Biochemist: An exposed protein surface mixes oily side chains, charges and backbone groups that water already satisfies. How does a minibinder compete with that water on the BPL/LPL catalytic domain of octanoyltransferase from Brucella melitensis biotype 1?

The target is: GTASELVWLVEHPPLYTAGTSANAEDLLTPDRFPVFNTGRGGEYTYHGPGQRVAYVMLDLKRRREDVRAFVASLEQWIIETLAAFNIKGERREDRVGVWVVRPEKPRLADGSMCEDKIAAIGIRLRRWVSFHGIAINVEPDLSHYGGIVPCGISEHGVTSLVDLGLPVTMGDVDVALGKAFESVFGPRQ

The starting binder, 63 residues long, is: STEFIVIKFGKLQVIYTLEIKVTFIIINKGKISKLEFTDEDYDKYSVEEIIEKIKEFLRANNQ

Backbone model:
Amino acid sequence: GTASELVWLVEHPPLYTAGTSANAEDLLTPDRFPVFNTGRGGEYTYHGPGQRVAYVMLDLKRRREDVRAFVASLEQWIIETLAAFNIKGERREDRVGVWVVRPEKPRLADGSMCEDKIAAIGIRLRRWVSFHGIAINVEPDLSHYGGIVPCGISEHGVTSLVDLGLPVTMGDVDVALGKAFESVFGPRQ
Amino acid sequence: STEFIVIKFGKLQVIYTLEIKVTFIIINKGKISKLEFTDEDYDKYSVEEIIEKIKEFLRANNQ
């Protein structure tokens, strides 16, 4: 309420966004959904019904002026949220986002296990205040990702909590997000 | 402490149209409402002022 910080939970109609690292060739179906250029880090991503977007406006001057620590905290927030549903989300050093190993799916061409992205992170800092945030796939139409090459790589798929077989709702995820936020970042209003 | 605001489905389309500014657009049944911050706004306003402007915009458009 009176706090200087804000988490803004939204659910978008279908659209694509381009981050500062986006390459035009990664937009495969430019006419399918509205496309917006944004100031966040990263490449193309999809937002739409069934995906929980959280726009995160935290004052890192009052917390810790360390971008890497902040991104790690966002990853931890997502990981703890998923843990409430017994889903193990994982970090990767070479790929932005939170990933789920899919041992039941066919292995990749190099013999490694399939890993699907379940959540995206993209931020921008100005004067040590964060903007943009995270997106968690709860029950989106995953076919809509077919119009872009997420993160500029085509070898990894996407998933959602419902795609993993969990009968959870956006509301269930919002509750878990709030609890995990307090664990990672401190009290909410 | 941190405030959480939840926006109902279908009321918001956030468009960040330029690298140097942050633009919030709500499209609700044909009505367009817009809030925009540039680099100059971040120099002029404190972080708290910017966040409060965002909260006011959201509340005015979330009913």

Structural biologist: It has to cover nonpolar surface and replace the hydrogen bonds it displaces. Its first strand pairs with the target's Glu5 to Leu9, while its other strands and helices cover the neighbouring sheet. All structures and changes in binding here are predictions, not measurements.

Biochemist: What happens with the binder replacements G10R and Y16S?

Structural biologist: The modelled interface deteriorates. The binder's loop residue Gly10 has no steady partner, whereas its Tyr16, in the second strand, rests against target Tyr55 and His132. Losing that ring may matter, but the new design cannot be placed reliably, and the two effects cannot be separated.

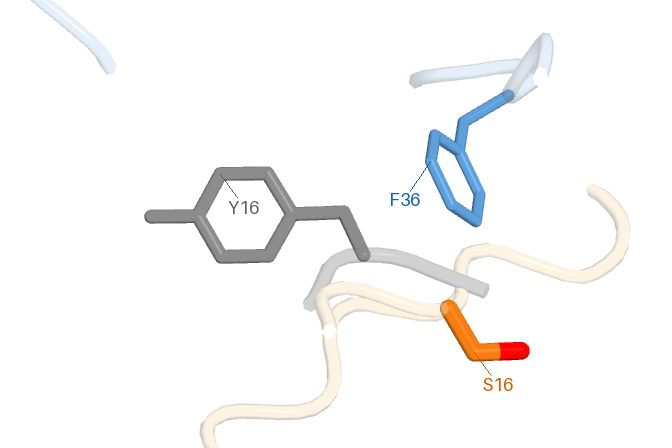
Y16S near target Phe36, with the old binder overlaid on the new pose, the old side chain gray, the new one orange and the target blue. The close-ups each come from a single predicted structure, whose polar contacts are dashed; the text counts only contacts that most of the models share.

Biochemist: And Y16N alone?

Structural biologist: Again the modelled interface deteriorates, and the binder's placement is uncertain. A short polar side chain probably cannot replace the ring against target Tyr55 and His132. The starting design remains the baseline.

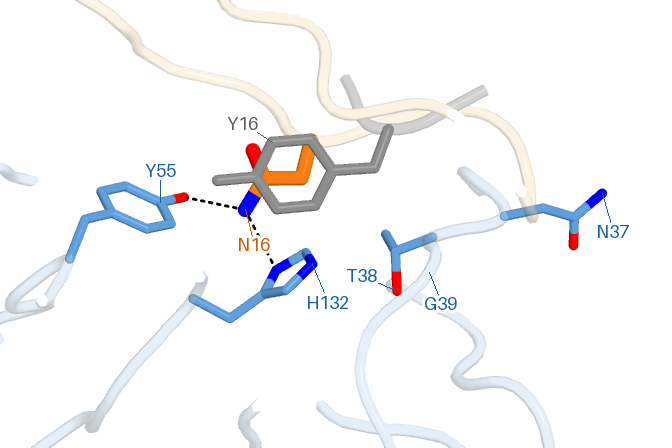
Y16N with target Asn37, Thr38, Gly39, Tyr55 and His132.

Biochemist: What about Y42F, in the first helix?

Structural biologist: The modelled interface improves greatly, making this the baseline. Phenylalanine keeps tyrosine's contacts with target Arg126 and Phe131 and adds Arg127. Without the hydroxyl, the ring may settle more easily against the arginines' hydrocarbon stems. Elsewhere, binder Val22 and Phe24 gain target Phe131 and Met57, respectively.

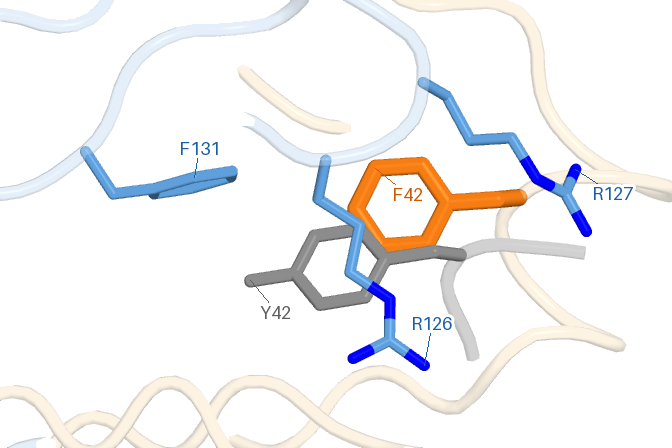
Y42F with target Arg126, Arg127 and Phe131.

Biochemist: How do F9K and Q13G fare together?

Structural biologist: The modelled interface improves, and both are kept. The binder's loop residue Phe9 touches target Glu11 and Pro49, while lysine finds no steady partner in this design. In the second strand, glycine replaces an unengaged glutamine and grazes target Trp8, Val10, His12 and Tyr55. Binder Leu12 and Tyr16 gain target Pro13 and Thr38, suggesting that the strand resettles, though neither replacement can claim the credit.

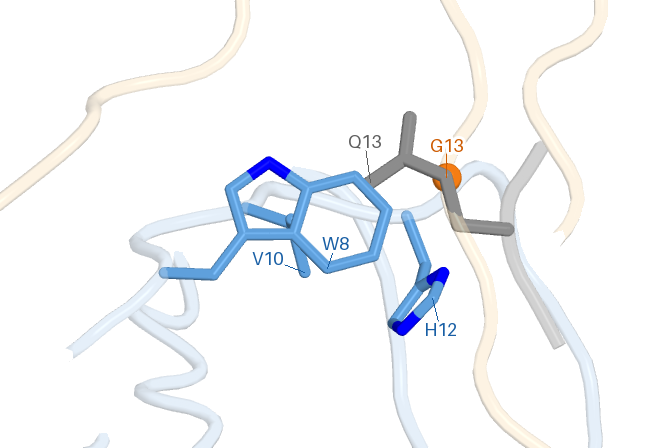
Q13G with target Trp8, Val10 and His12.

Biochemist: What does Y16K do?

Structural biologist: It improves the modelled interface and joins the baseline. By now the tyrosine leans only on target Thr38, and lysine lightly brushes Phe36, Asn37, Thr38 and His132. Those contacts hardly explain the gain. Serine and asparagine replace a ring with different partners, so context may matter as much as lysine's length or charge.

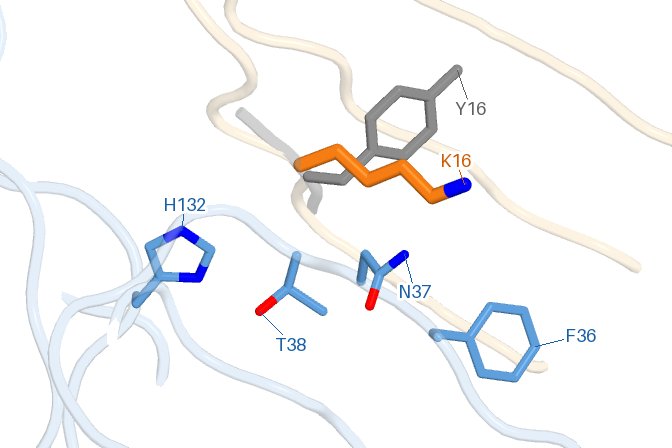
Y16K with target Phe36, Asn37, Thr38 and His132.

Biochemist: Suppose T2I, F4K and T17K come together.

Structural biologist: The modelled interface deteriorates sharply, so the baseline stands. Beforehand, binder Thr2 hydrogen-bonds to target Glu5, binder Phe4 nestles among target Val7, Leu9 and Phe181, and binder Thr17 hydrogen-bonds to target Thr38, Gly39 and His132. Afterwards there is no trustworthy placement, and any of the three could be responsible.

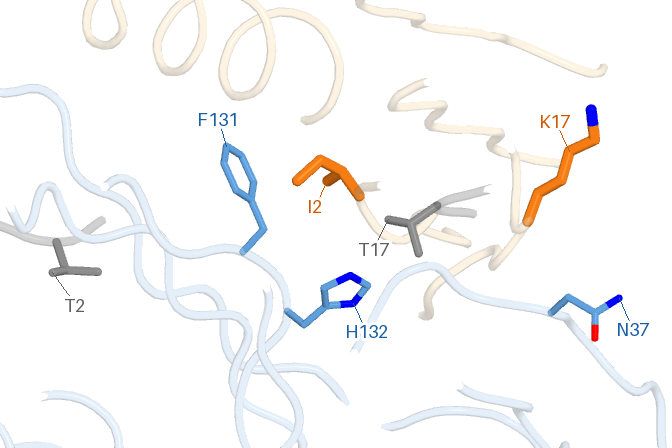
T2I and T17K with target Asn37, Phe131 and His132, the old binder overlaid on the new pose.

Biochemist: And I7S, just past the first strand?

Structural biologist: The modelled interface improves slightly, and serine carries forward. Isoleucine lies against target Trp8 and Val10; serine instead hydrogen-bonds to Trp8, preserving the backbone bond to Leu9. The polar bond seems to repay the lost nonpolar contact.

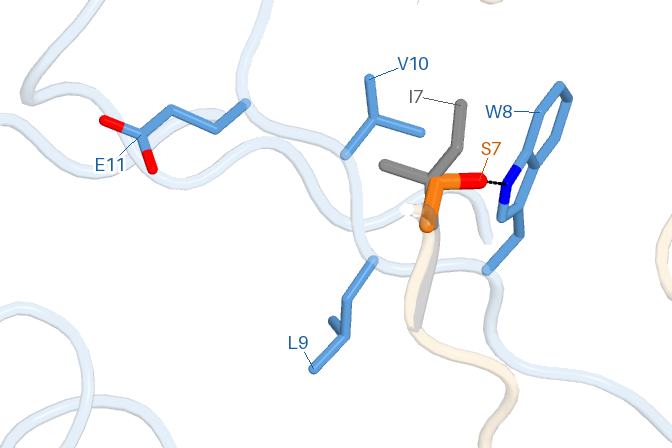
I7S with target Trp8, Leu9, Val10 and Glu11.

Biochemist: What comes of L18Q, in the second strand?

Structural biologist: The modelled interface is essentially unchanged, so leucine stays. Its contact with target Thr38 gives way to a bond from glutamine's backbone to target Arg126, apparently an even trade.

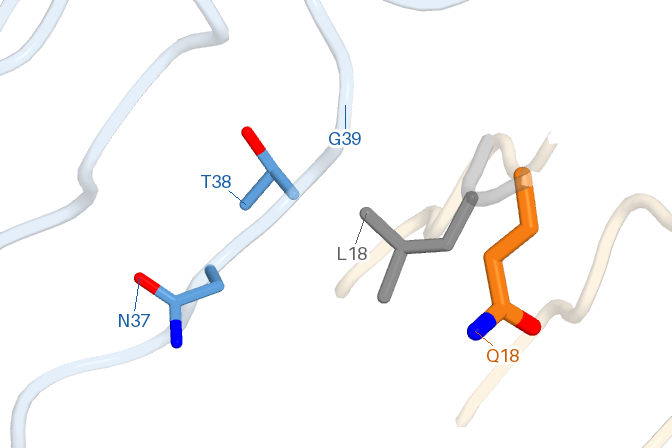
L18Q with target Asn37, Thr38 and Gly39.

Biochemist: And next door, T17D?

Structural biologist: Here the modelled interface deteriorates severely. Threonine hydrogen-bonds to the target's His132 and to the backbone of Thr38 and Gly39, while touching Phe131. Aspartate forms salt bridges with target Arg124 and Arg126 but loses those side-chain hydrogen bonds and the Phe131 contact. A carboxylate cannot donate a hydrogen bond and is costly to strip of water, which probably outweighs the charge pairing. Threonine stays.

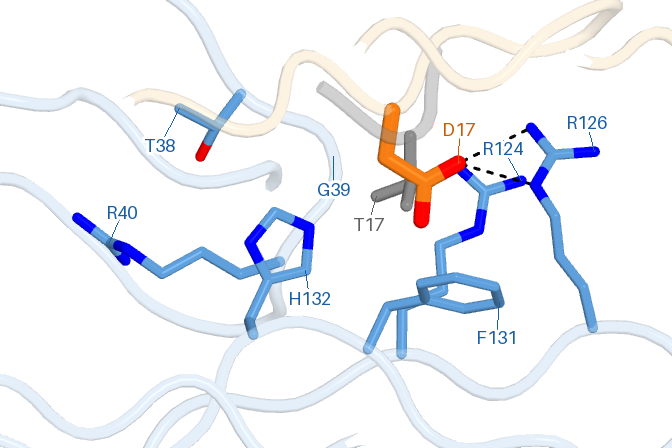
T17D with target Thr38, Gly39, Arg124, Arg126, Phe131 and His132.

Biochemist: How about K11I, I20D and E48S?

Structural biologist: Together they improve the modelled interface and form the new baseline. Binder loop position 11 only skims target Val10 to Pro13, before and after. Binder Asp20 bonds through its backbone to target Arg126, which isoleucine merely grazes. In the second helix, binder Ser48 turns a simple contact with target Ser4 into a hydrogen bond to its backbone. These bonds may help, but no replacement is isolated.

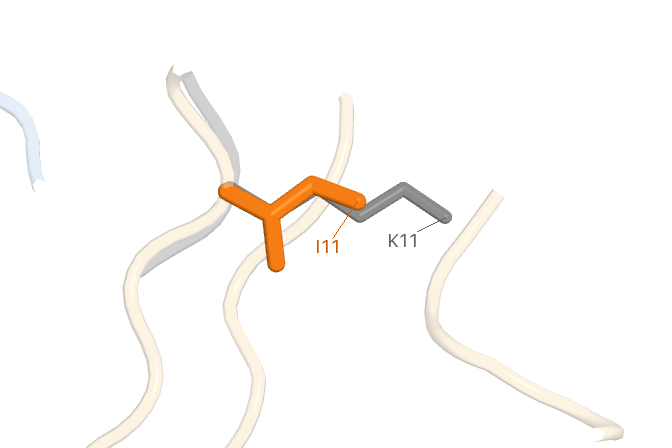
K11I, with no target residue near enough to draw.

Biochemist: What follows from D20Y with L58V?

Structural biologist: The modelled interface holds about level, and neither is kept. Tyrosine loses the loop's bond to target Arg126, while valine, in the second helix, reaches target Trp8 as leucine does. A new backbone bond from binder Asp39 to target Arg127 may offset the loss.

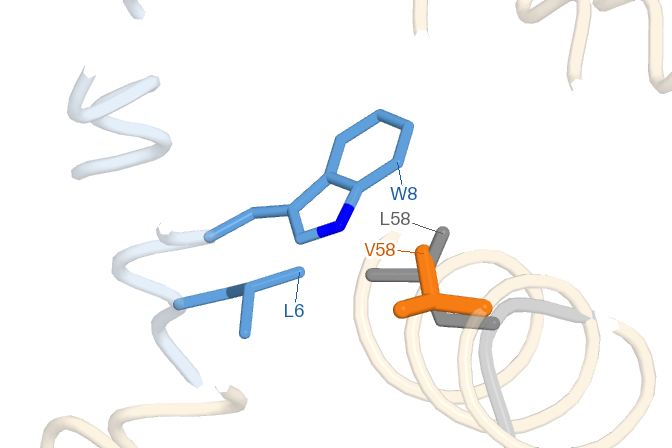
L58V with target Leu6 and Trp8.

Biochemist: And L12I, G13F and L18E, along the second strand?

Structural biologist: There is little change in the modelled interface, and none in the baseline. Isoleucine retains leucine's contacts with target Pro13, Leu15 and Phe36. Phenylalanine adds contact with target Trp8 and Tyr55 but loses glycine's backbone bond to His12. Glutamate exchanges target Thr38 and Gly39 for a backbone bond to Arg126. Gains and losses may cancel.

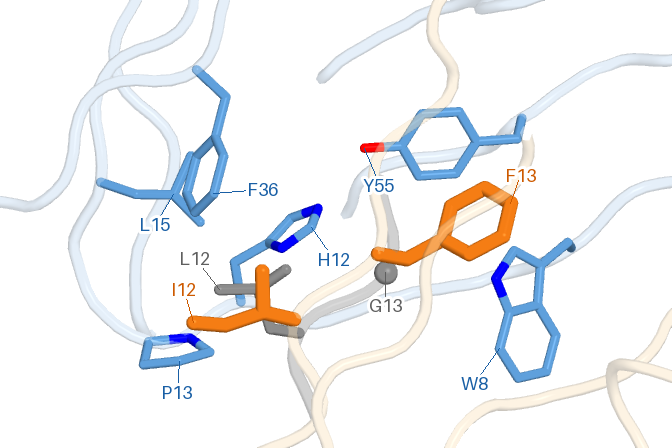
L12I and G13F with target Trp8, His12, Pro13, Leu15, Phe36 and Tyr55.

Biochemist: What does F4K do by itself?

Structural biologist: It leaves the modelled interface about the same and is not adopted. The ring contacts target Val7, Leu9, Gly178, Phe181 and Arg188, whereas lysine keeps only Leu9. The contacts do not explain this tolerance. It suggests that the earlier triple design suffers from T2I, T17K or the combination, although the baseline differs.

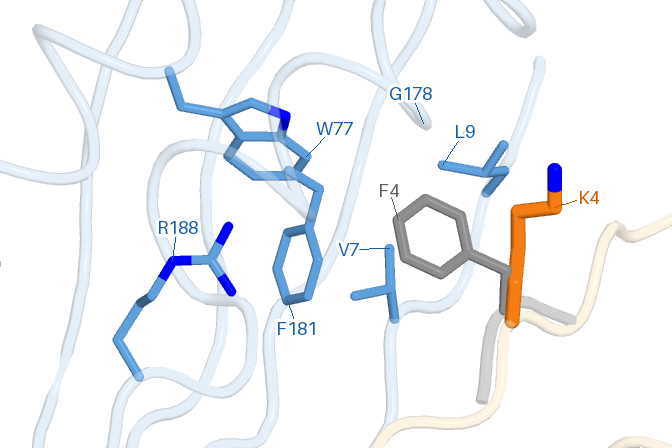
F4K with target Val7, Leu9, Trp77, Gly178, Phe181 and Arg188.

Biochemist: What about T2H with D39Q?

Structural biologist: The modelled interface scarcely changes, so the baseline holds. Histidine still touches target Glu5 and Phe181 but hydrogen-bonds to Glu182 instead of Glu5. In the first helix, neutral glutamine gives up aspartate's salt bridge to target Arg127. Either the old bonds matter little or the effects offset each other.

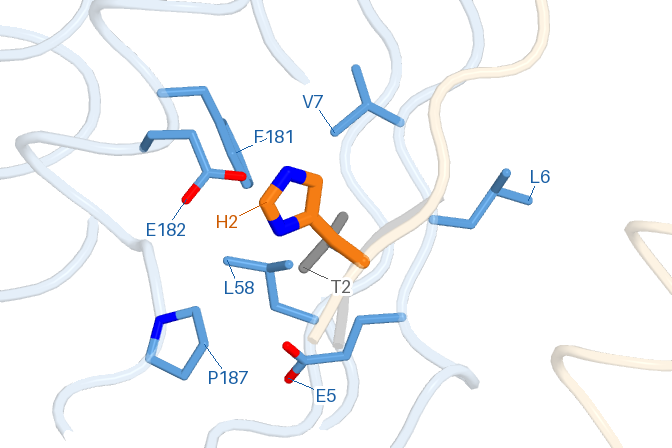
T2H with target Glu5, Leu6, Phe181 and Glu182.

Biochemist: And L58M?

Structural biologist: The modelled interface is much as before, and leucine remains. Methionine keeps the contact with target Trp8 and reaches Leu6, while binder Phe24 loses target Trp8. As with valine, the position seems to accept different nonpolar shapes.

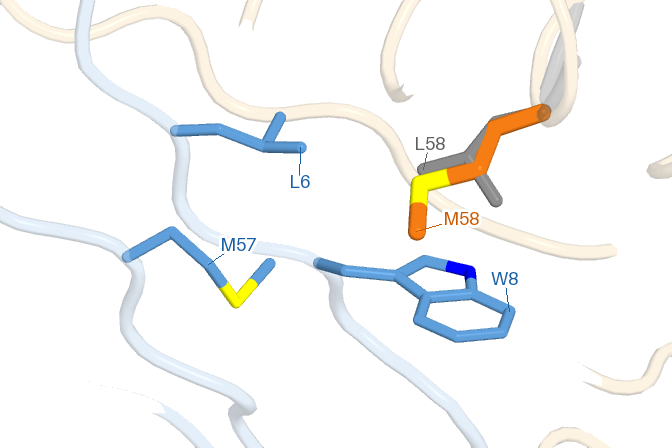
L58M with target Leu6, Trp8 and Met57.

Biochemist: Which design is best overall?

Structural biologist: The one carrying I7S, F9K, K11I, Q13G, Y16K, I20D, Y42F and E48S. Its modelled interface improves greatly on the start and is predicted with confidence.

Its sequence is: STEFIVSKKGILGVIKTLEDKVTFIIINKGKISKLEFTDEDFDKYSVSEIIEKIKEFLRANNQ

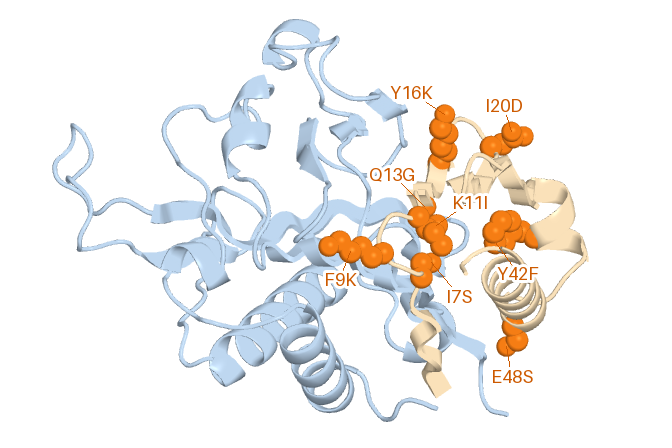
The whole final complex, target pale blue and binder pale orange, with side chains that differ from the start as orange spheres.

Biochemist: So what does this target want from a binder?

Structural biologist: The predictions favor a first strand paired with the target's Glu5 to Leu9, and nonpolar cover for target Leu6 and Trp8 from binder Phe24, Ile54 and Leu58. The clearest preferences are binder Phe42, a ring without a hydroxyl against target Arg126, Arg127 and Phe131, and binder Thr17, a small hydroxyl side chain beside target Thr38, Gly39 and His132.

They also favor lysine at binder position 16 and, slightly, serine at 7, while the other retained replacements are supported only as groups. Binder positions 4, 18 and 58 appear tolerant. The predictions argue against tyrosine at 42, a short polar residue at 16 in the starting context, and aspartate at 17, however inviting the target's nearby arginines look.